# Tuning a helical minibinder against a bacterial VOC domain

The starting design is a 72-residue helical minibinder aimed at a bacterial VOC domain-containing protein. All structures and outcomes here are computed, with binding predicted from how a model rates the interface, and nothing is measured.

Target: MKTLELSTCFITERVDACREFYQRHFLAEALFDCGWYLNLRFPHSTLSLQFMHPQEGMPSFSGEGIMLNFKVDDVDAEHARLTQEGLEVFMPLEDHPWGDRGFSIIDPIGISLYLYSEREPHEEFKPYFKA

Starting design: MTASEFLDKLAELLEKSKNLKEFKKLMAEFIEENDEIELDEEAREILDKLQQIKDPVAYMQYLSRKIREYQQ

In silico complex, binder last:
Amino acid sequence: MKTLELSTCFITERVDACREFYQRHFLAEALFDCGWYLNLRFPHSTLSLQFMHPQEGMPSFSGEGIMLNFKVDDVDAEHARLTQEGLEVFMPLEDHPWGDRGFSIIDPIGISLYLYSEREPHEEFKPYFKA
Amino acid sequence: MTASEFLDKLAELLEKSKNLKEFKKLMAEFIEENDEIELDEEAREILDKLQQIKDPVAYMQYLSRKIREYQQ
Repeated sequence: MKTLELSTCFITERVDACREFYQRHFLAEALFDCGWYLNLRFPHSTLSLQFMHPQEGMPSFSGEGIMLNFKVDDVDAEHARLTQEGLEVFMPLEDHPWGDRGFSIIDPIGISLYLYSEREPHEEFKPYFKA
Repeated sequence: MTASEFLDKLAELLEKSKNLKEFKKLMAEFIEENDEIELDEEAREILDKLQQIKDPVAYMQYLSRKIREYQQ
């Protein structure tokens, strides 16, 4: 199988809140927006995230058990910027011995967003990394 | 009617709709009221594909991509 693309769509009544949040804080741009279906693209990438009002028979996303991981160029700069923009950090900015430095925030519909940059793993963790 | 003209019309109907069910109703009414209008081969393929897609997310992913491709 050759997977050419992966995108996600979250079913929510709160499409407008998600539009404002991701456009403001992640500088996302709408590839498509008809009000009840929104397809956002993140800057400098083809990565996208979608939101749609519940259609007949569809349950809304409950907000639990998902984490989206955003690998970023400079996590310290993003942490400073996002806190200046008024976002509350949920998990604090920390180095982790397995080779990342990151923090988390929560989006308008309860999605956990982990932003991180790569760091050198401690020697004790290097044998666990696979090719 | 070219694919570009057809997709422009569908984009107009999306703006008038509040959900997929309403959009599909508006599209069906448009097609019925204009049954003498011949869609070009490409527009016909788009309409045929739309009529096959049952999942609302897949439907909007396909439709929105086509609208974007043809509106430049």

Binder helix 4 lies across the target's strands. Its P56, V57 and M60 cover a patch formed by target C9, W36, Y37, M52, Q55 and M58, while Q61 hydrogen-bonds to target Q50. Further along, binder S64 and I67 rest on target F32, and R68 hydrogen-bonds to the backbone of target L31, close to the like charge of target R41.

From helix 1 into helix 2, binder L14, S17 and L20 gather around target W36, with L14 also reaching F32. Binder K21 forms a salt bridge with target E56.

Each step is compared with the working design, the best one so far.

## Helices 1 to 3 and the target's aromatic patch

Step 1 is L14F+S64A, and predicted binding is weaker. Binder F14 keeps the leucine's contacts with target F32 and W36 and adds C34, while A64 still touches F32. Helix 4, however, loses the packing of I67 on target F32 and the hydrogen bond from R68 to target L31. The larger ring may unsettle the fit around F32, though the lost serine hydroxyl could also matter.

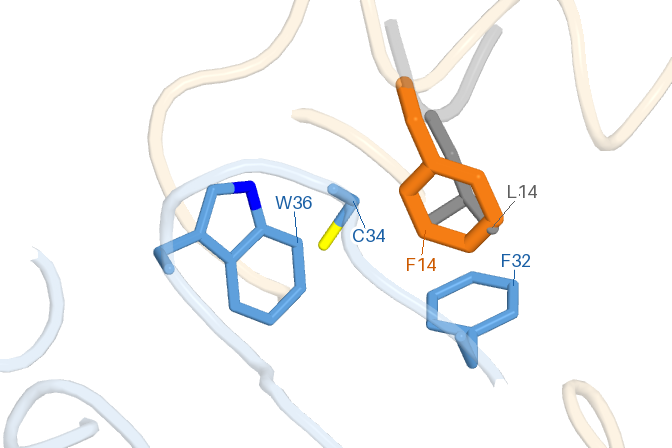
L14F beside target F32, C34 and W36, with the old side chain gray, the new one orange and target residues blue. In every panel, a dashed line is a polar contact in that particular model; the description keeps to bonds found in a majority of the models.

Step 2, L14R+R68K, gives much weaker predicted binding. The model cannot place the binder with confidence, so there are no new contacts to read. Putting a charge where leucine met target F32 and W36 is plausibly costly, and lysine may not reproduce the arginine's bond to target L31.

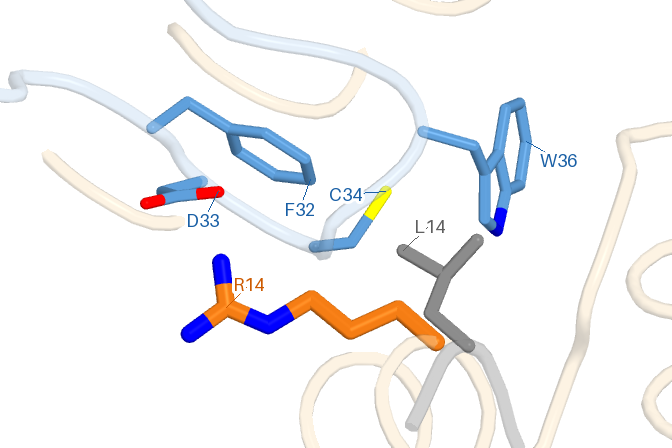
L14R with target F32, D33, C34 and W36.

With F30W+K49E in step 3, predicted binding is about the same. Neither binder position, in helices 2 and 3 respectively, holds a lasting contact with the target before or after, which probably explains why a bigger ring and a reversed charge pass unnoticed.

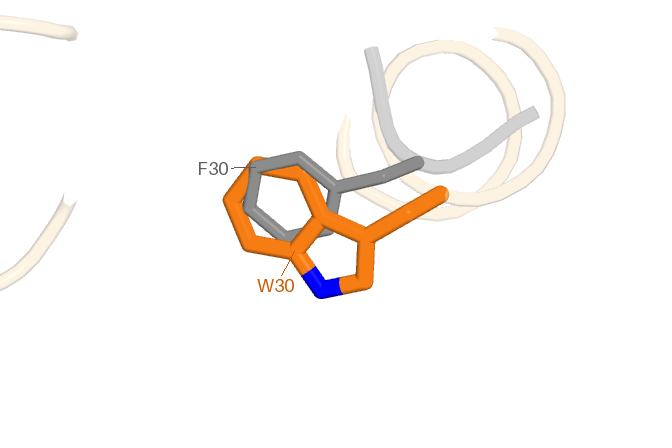
F30W, with no target residue near enough to be drawn.

Step 4 tries L14Q+K21M, and predicted binding is far weaker. Binder Q14 touches target C34 in place of F32 and W36, and M21 gives up the salt bridge to target E56. The binder's I67 packing and R68 hydrogen bond disappear again. A polar amide may suit this greasy patch poorly, but its effect cannot be separated from the lost ion pair.

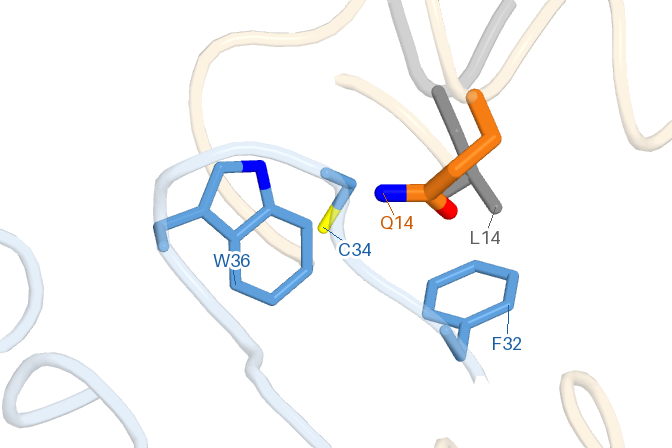
L14Q near target F32, C34 and W36.

L14I+L20V, in step 5, leaves predicted binding essentially unchanged. Binder I14 holds target F32 and trades W36 for C34. Binder V20 keeps both the packing on target W36 and the backbone hydrogen bond to Q55, and now packs on Q55 too. Both substitutions preserve aliphatic character, which seems to be enough here.

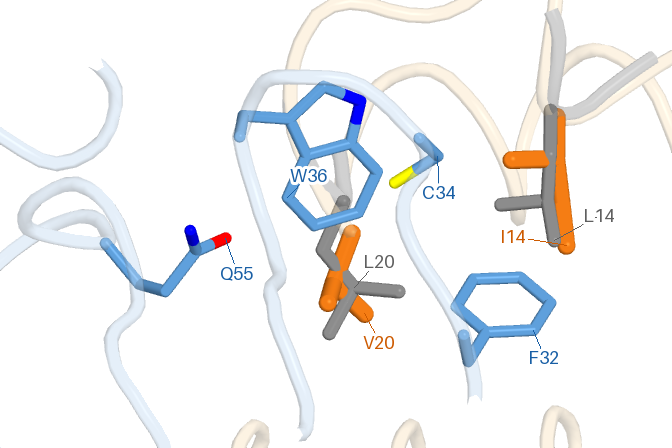
L14I and L20V with target F32, C34, W36 and Q55.

## Position 14 and the front half of helix 4

In step 6, L14W+Q61R makes predicted binding much weaker, and no reliable binding arrangement emerges. Tryptophan may be too large for the space beside target F32 and W36, and arginine may be unable to replace the glutamine's hydrogen bond to target Q50. Either could be responsible.

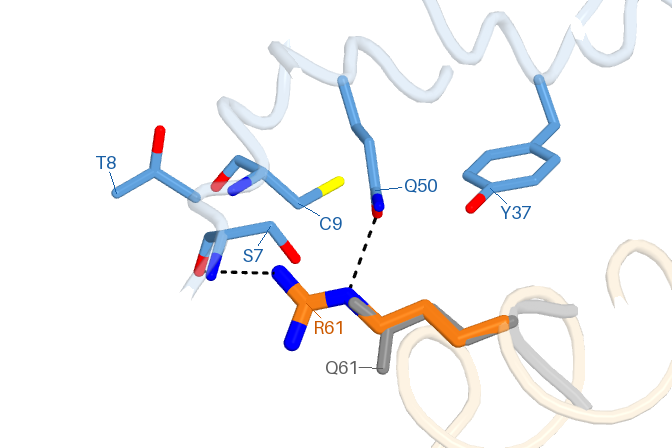
Q61R among target S7, T8, C9, Y37 and Q50.

Step 7 is L14A+Q61E, and predicted binding is stronger. Binder E61 retains the packing and hydrogen bond with target Q50 and adds a hydrogen bond to target S7. Glutamate has nearly the reach of glutamine, and both its oxygens can accept hydrogen bonds, which may suit this polar corner. Binder A14 touches only target C34, and R68 loses its bond to target L31, so those old contacts appear dispensable. The credit cannot be divided, and both substitutions enter the working design.

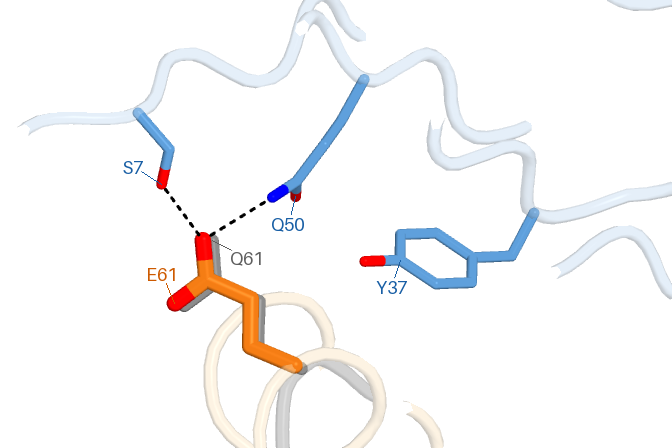
Q61E with target S7, Y37 and Q50.

Predicted binding weakens in step 8, with A14V+P56Q. Locally there are gains: binder V14 adds target F32 to C34, and Q56 keeps the proline's packing on target Q55 and M58 while bonding to the backbone of target E56. Yet binder S17 loses its hydrogen bond to target W36, and M60 loses the contact it has by now with target F32. Replacing a rigid proline near the start of helix 4 may shift how the binder sits, as may the bulkier valine.

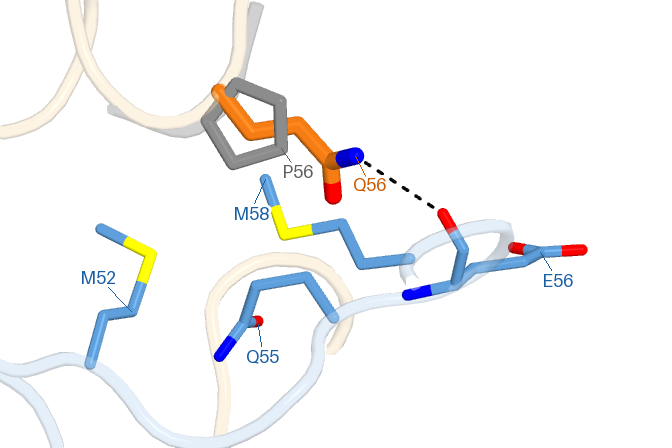
P56Q beside target M52, Q55, E56 and M58.

## Helix 4 and its neighbors over the strands

For M60R+S64L in step 9, predicted binding is far weaker, and the model finds no placement it trusts. Binder M60 normally nestles among target F32, W36, Y37 and M52, a largely nonpolar setting where a buried charge would be unwelcome. Leucine also needs more room against target F32 than serine does.

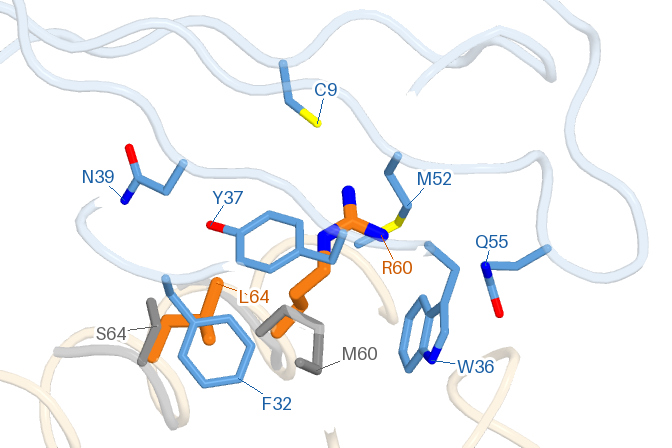
M60R and S64L, laid onto the earlier design's pose, with target F32, W36, Y37, N39 and M52.

Step 10, M60T+E61N, also makes predicted binding much weaker. Binder T60 still touches target W36, Y37 and M52 but no longer F32. Binder N61 hydrogen-bonds to target Y37 and Q50, losing the bond to S7 and the packing on Q50. Both side chains are shorter, and they probably fill the center of the site less well.

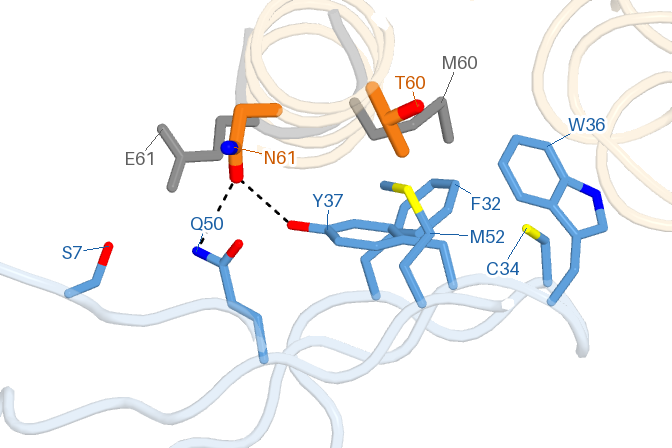
M60T and E61N with target S7, F32, W36, Y37, Q50 and M52.

Step 11 brings S64T+I67V, and predicted binding strengthens. Where binder S64 touched only target F32, threonine's extra methyl group extends the contact to L31 and N39 as well. The smaller V67 stays on F32. Elsewhere, binder A14 gains target F32, E15 gains target C34 and P56 gains target M52, suggesting that the whole binder settles more snugly. The pair joins L14A+Q61E in the working design.

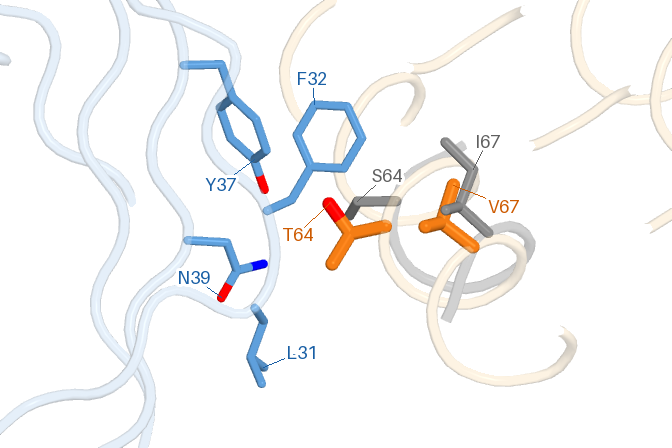
S64T and I67V against target L31, F32, Y37 and N39.

After A11S+L20F in step 12, predicted binding is much as before. Binder position 11 only grazes target F32 with either side chain. Binder F20 keeps the leucine's contacts with target W36 and Q55 and adds packing on Q55. Binder F23 now reaches target W36, while E61 stops packing on target Q50. The exchange brings no net benefit.

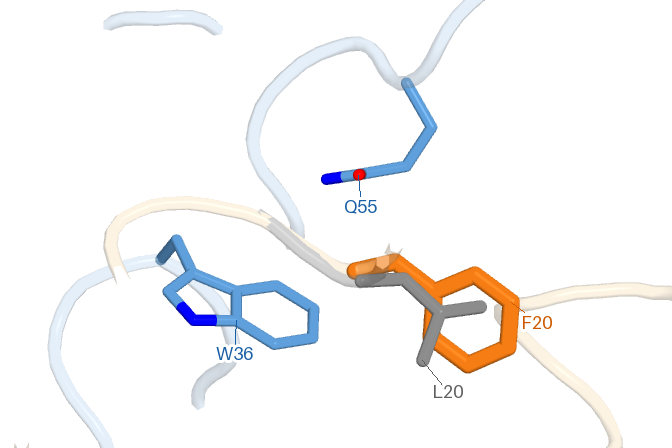
L20F next to target W36 and Q55.

V57I+E61R, step 13, yields weaker predicted binding. Binder I57 adds target I11 and M58 to the valine's C9 and M52, but R61 only packs on target Q50 and loses the hydrogen bonds to S7 and Q50. Arginine's side chain donates hydrogen bonds where glutamate's accepts them, so it is the likelier culprit, in keeping with step 6. Isoleucine's own effect remains unknown.

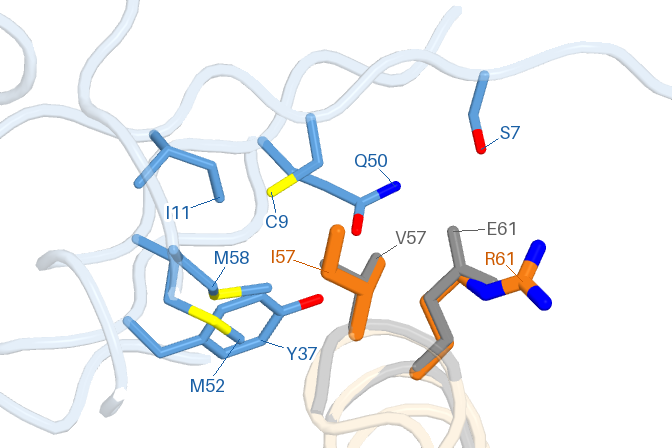
V57I and E61R with target S7, C9, I11, Q50, M52 and M58.

In step 14, M60W+T64L leaves predicted binding far weaker, with no dependable model of the complex. A rigid indole may not fit the hollow that flexible methionine fills between target F32, W36, Y37 and M52. Leucine may crowd the threonine's spot by target L31, F32 and N39. Step 9 also pairs L64 with a change at 60, so the two effects stay entangled.

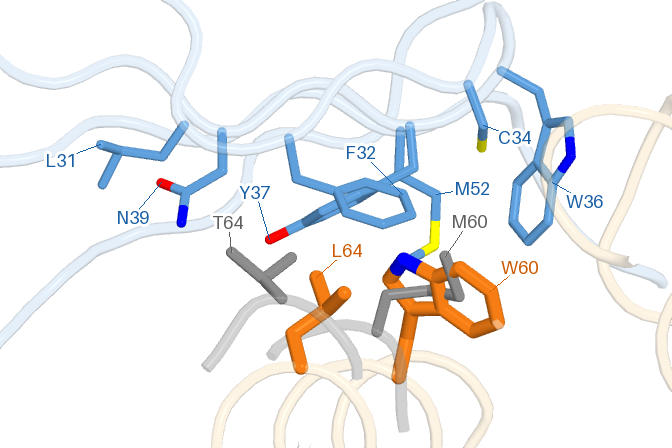
M60W and T64L with target L31, F32, W36, Y37, N39 and M52.

## The edge around target F32 and C34

Step 15 is E15Q+K18E, and predicted binding holds about level. Binder Q15 still packs on target C34 and adds a hydrogen bond to the backbone of target D33. Binder position 18, in a loop, merely brushes target W36 and H53 with either charge. A bond at this edge may gain little over one to water.

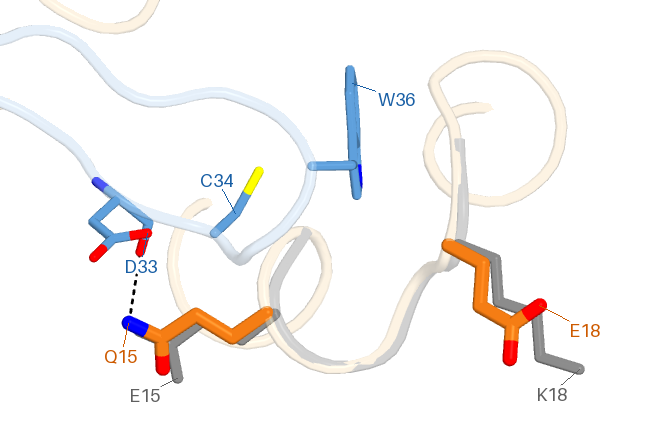
E15Q and K18E near target D33, C34 and W36.

Predicted binding is weaker with A14G+V67I in step 16. Without a methyl group, binder G14 loses its packing on target F32 and C34 and only skims C34 and W36. The restored I67 still touches F32, but binder E15 comes off target C34 and L63 comes off target F32. Glycine removes nonpolar surface and tends to loosen helices, though undoing part of step 11 could also contribute.

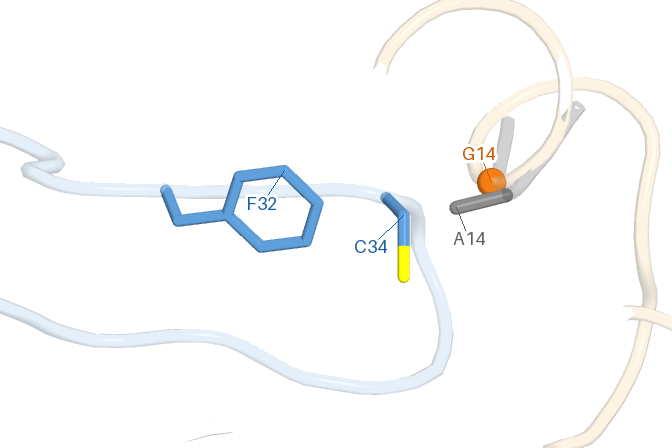
A14G beside target F32 and C34.

Step 17, E15A+L20F, makes little difference to predicted binding. Binder A15 has only a faint contact with target C34, so the glutamate's packing seems expendable. Binder F20 again sits on target W36 and Q55, with the same gain for F23 and loss for E61 as in step 12.

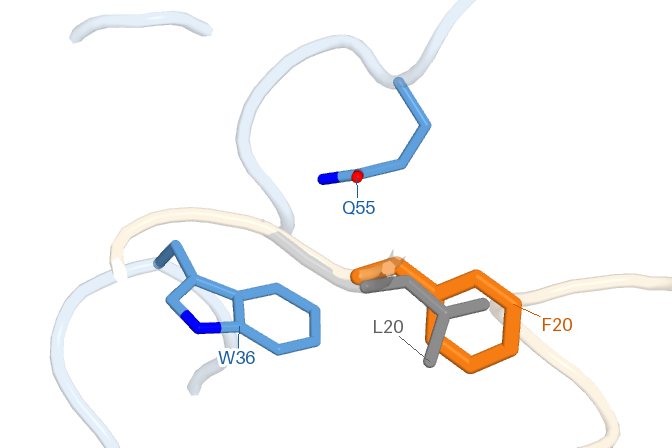
L20F with target W36 and Q55.

With E15G+L63Y in step 18, predicted binding is weaker. Binder G15 scarcely reaches target C34, and Y63 packs on target F32 as leucine did. Binder F23 gains target W36, but helix 4 loses T64's contact with target L31, V67's with target F32 and R68's salt bridge with target E29. Since alanine is tolerated at 15, the likelier causes are tyrosine's bulk displacing helix 4 or glycine's flexibility.

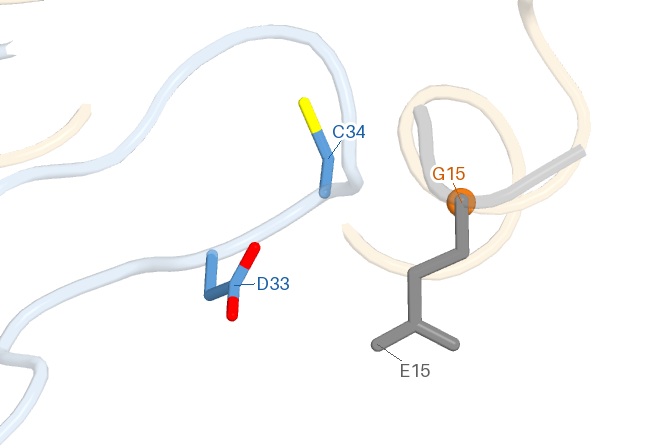
E15G near target D33 and C34.

## What the target wants from a binder

The best design overall comes from step 11 and carries L14A+Q61E+S64T+I67V. Its interface is modelled with confidence, and its predicted binding is stronger than the start's.

Final design: MTASEFLDKLAELAEKSKNLKEFKKLMAEFIEENDEIELDEEAREILDKLQQIKDPVAYMEYLTRKVREYQQ

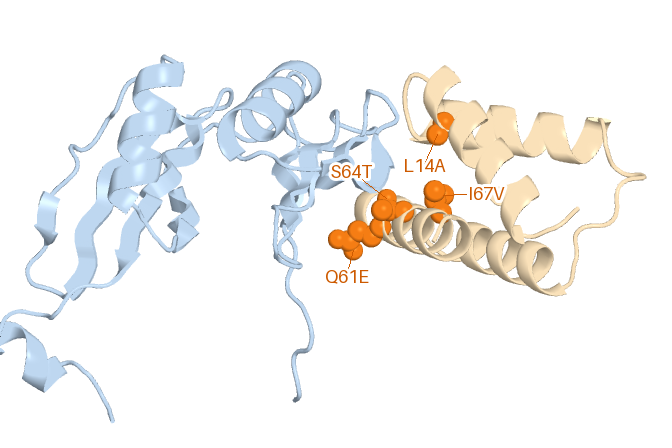
The final complex, with the target pale blue, the binder pale orange and side chains that differ from the start as orange spheres.

Substitutions come in pairs throughout, so preferences at single positions are inferences. The predictions favor a close-fitting helix 4, with binder M60 among target F32, W36, Y37 and M52, and P56 and V57 covering the neighboring surface around target M52. Binder position 61 does best with glutamate, hydrogen-bonded to target S7 and Q50. Around target F32, the favored set is modest in size: binder A14, L63, T64 and V67. Binder S17 hydrogen-bonds to target W36, and R68 pairs with target E29.

Binder position 20 accepts leucine, valine or phenylalanine against target W36, and positions 11, 18, 30 and 49 tolerate the changes tried, as does 15 with glutamine or alanine.

The predictions argue against aromatic, polar or charged side chains at binder position 14, glycine at 14 or 15, arginine or asparagine at 61, tyrosine at 63, leucine at 64, and every tested replacement of M60. They favor side chains sized to let the whole binder settle, since an extra local contact often comes with losses elsewhere.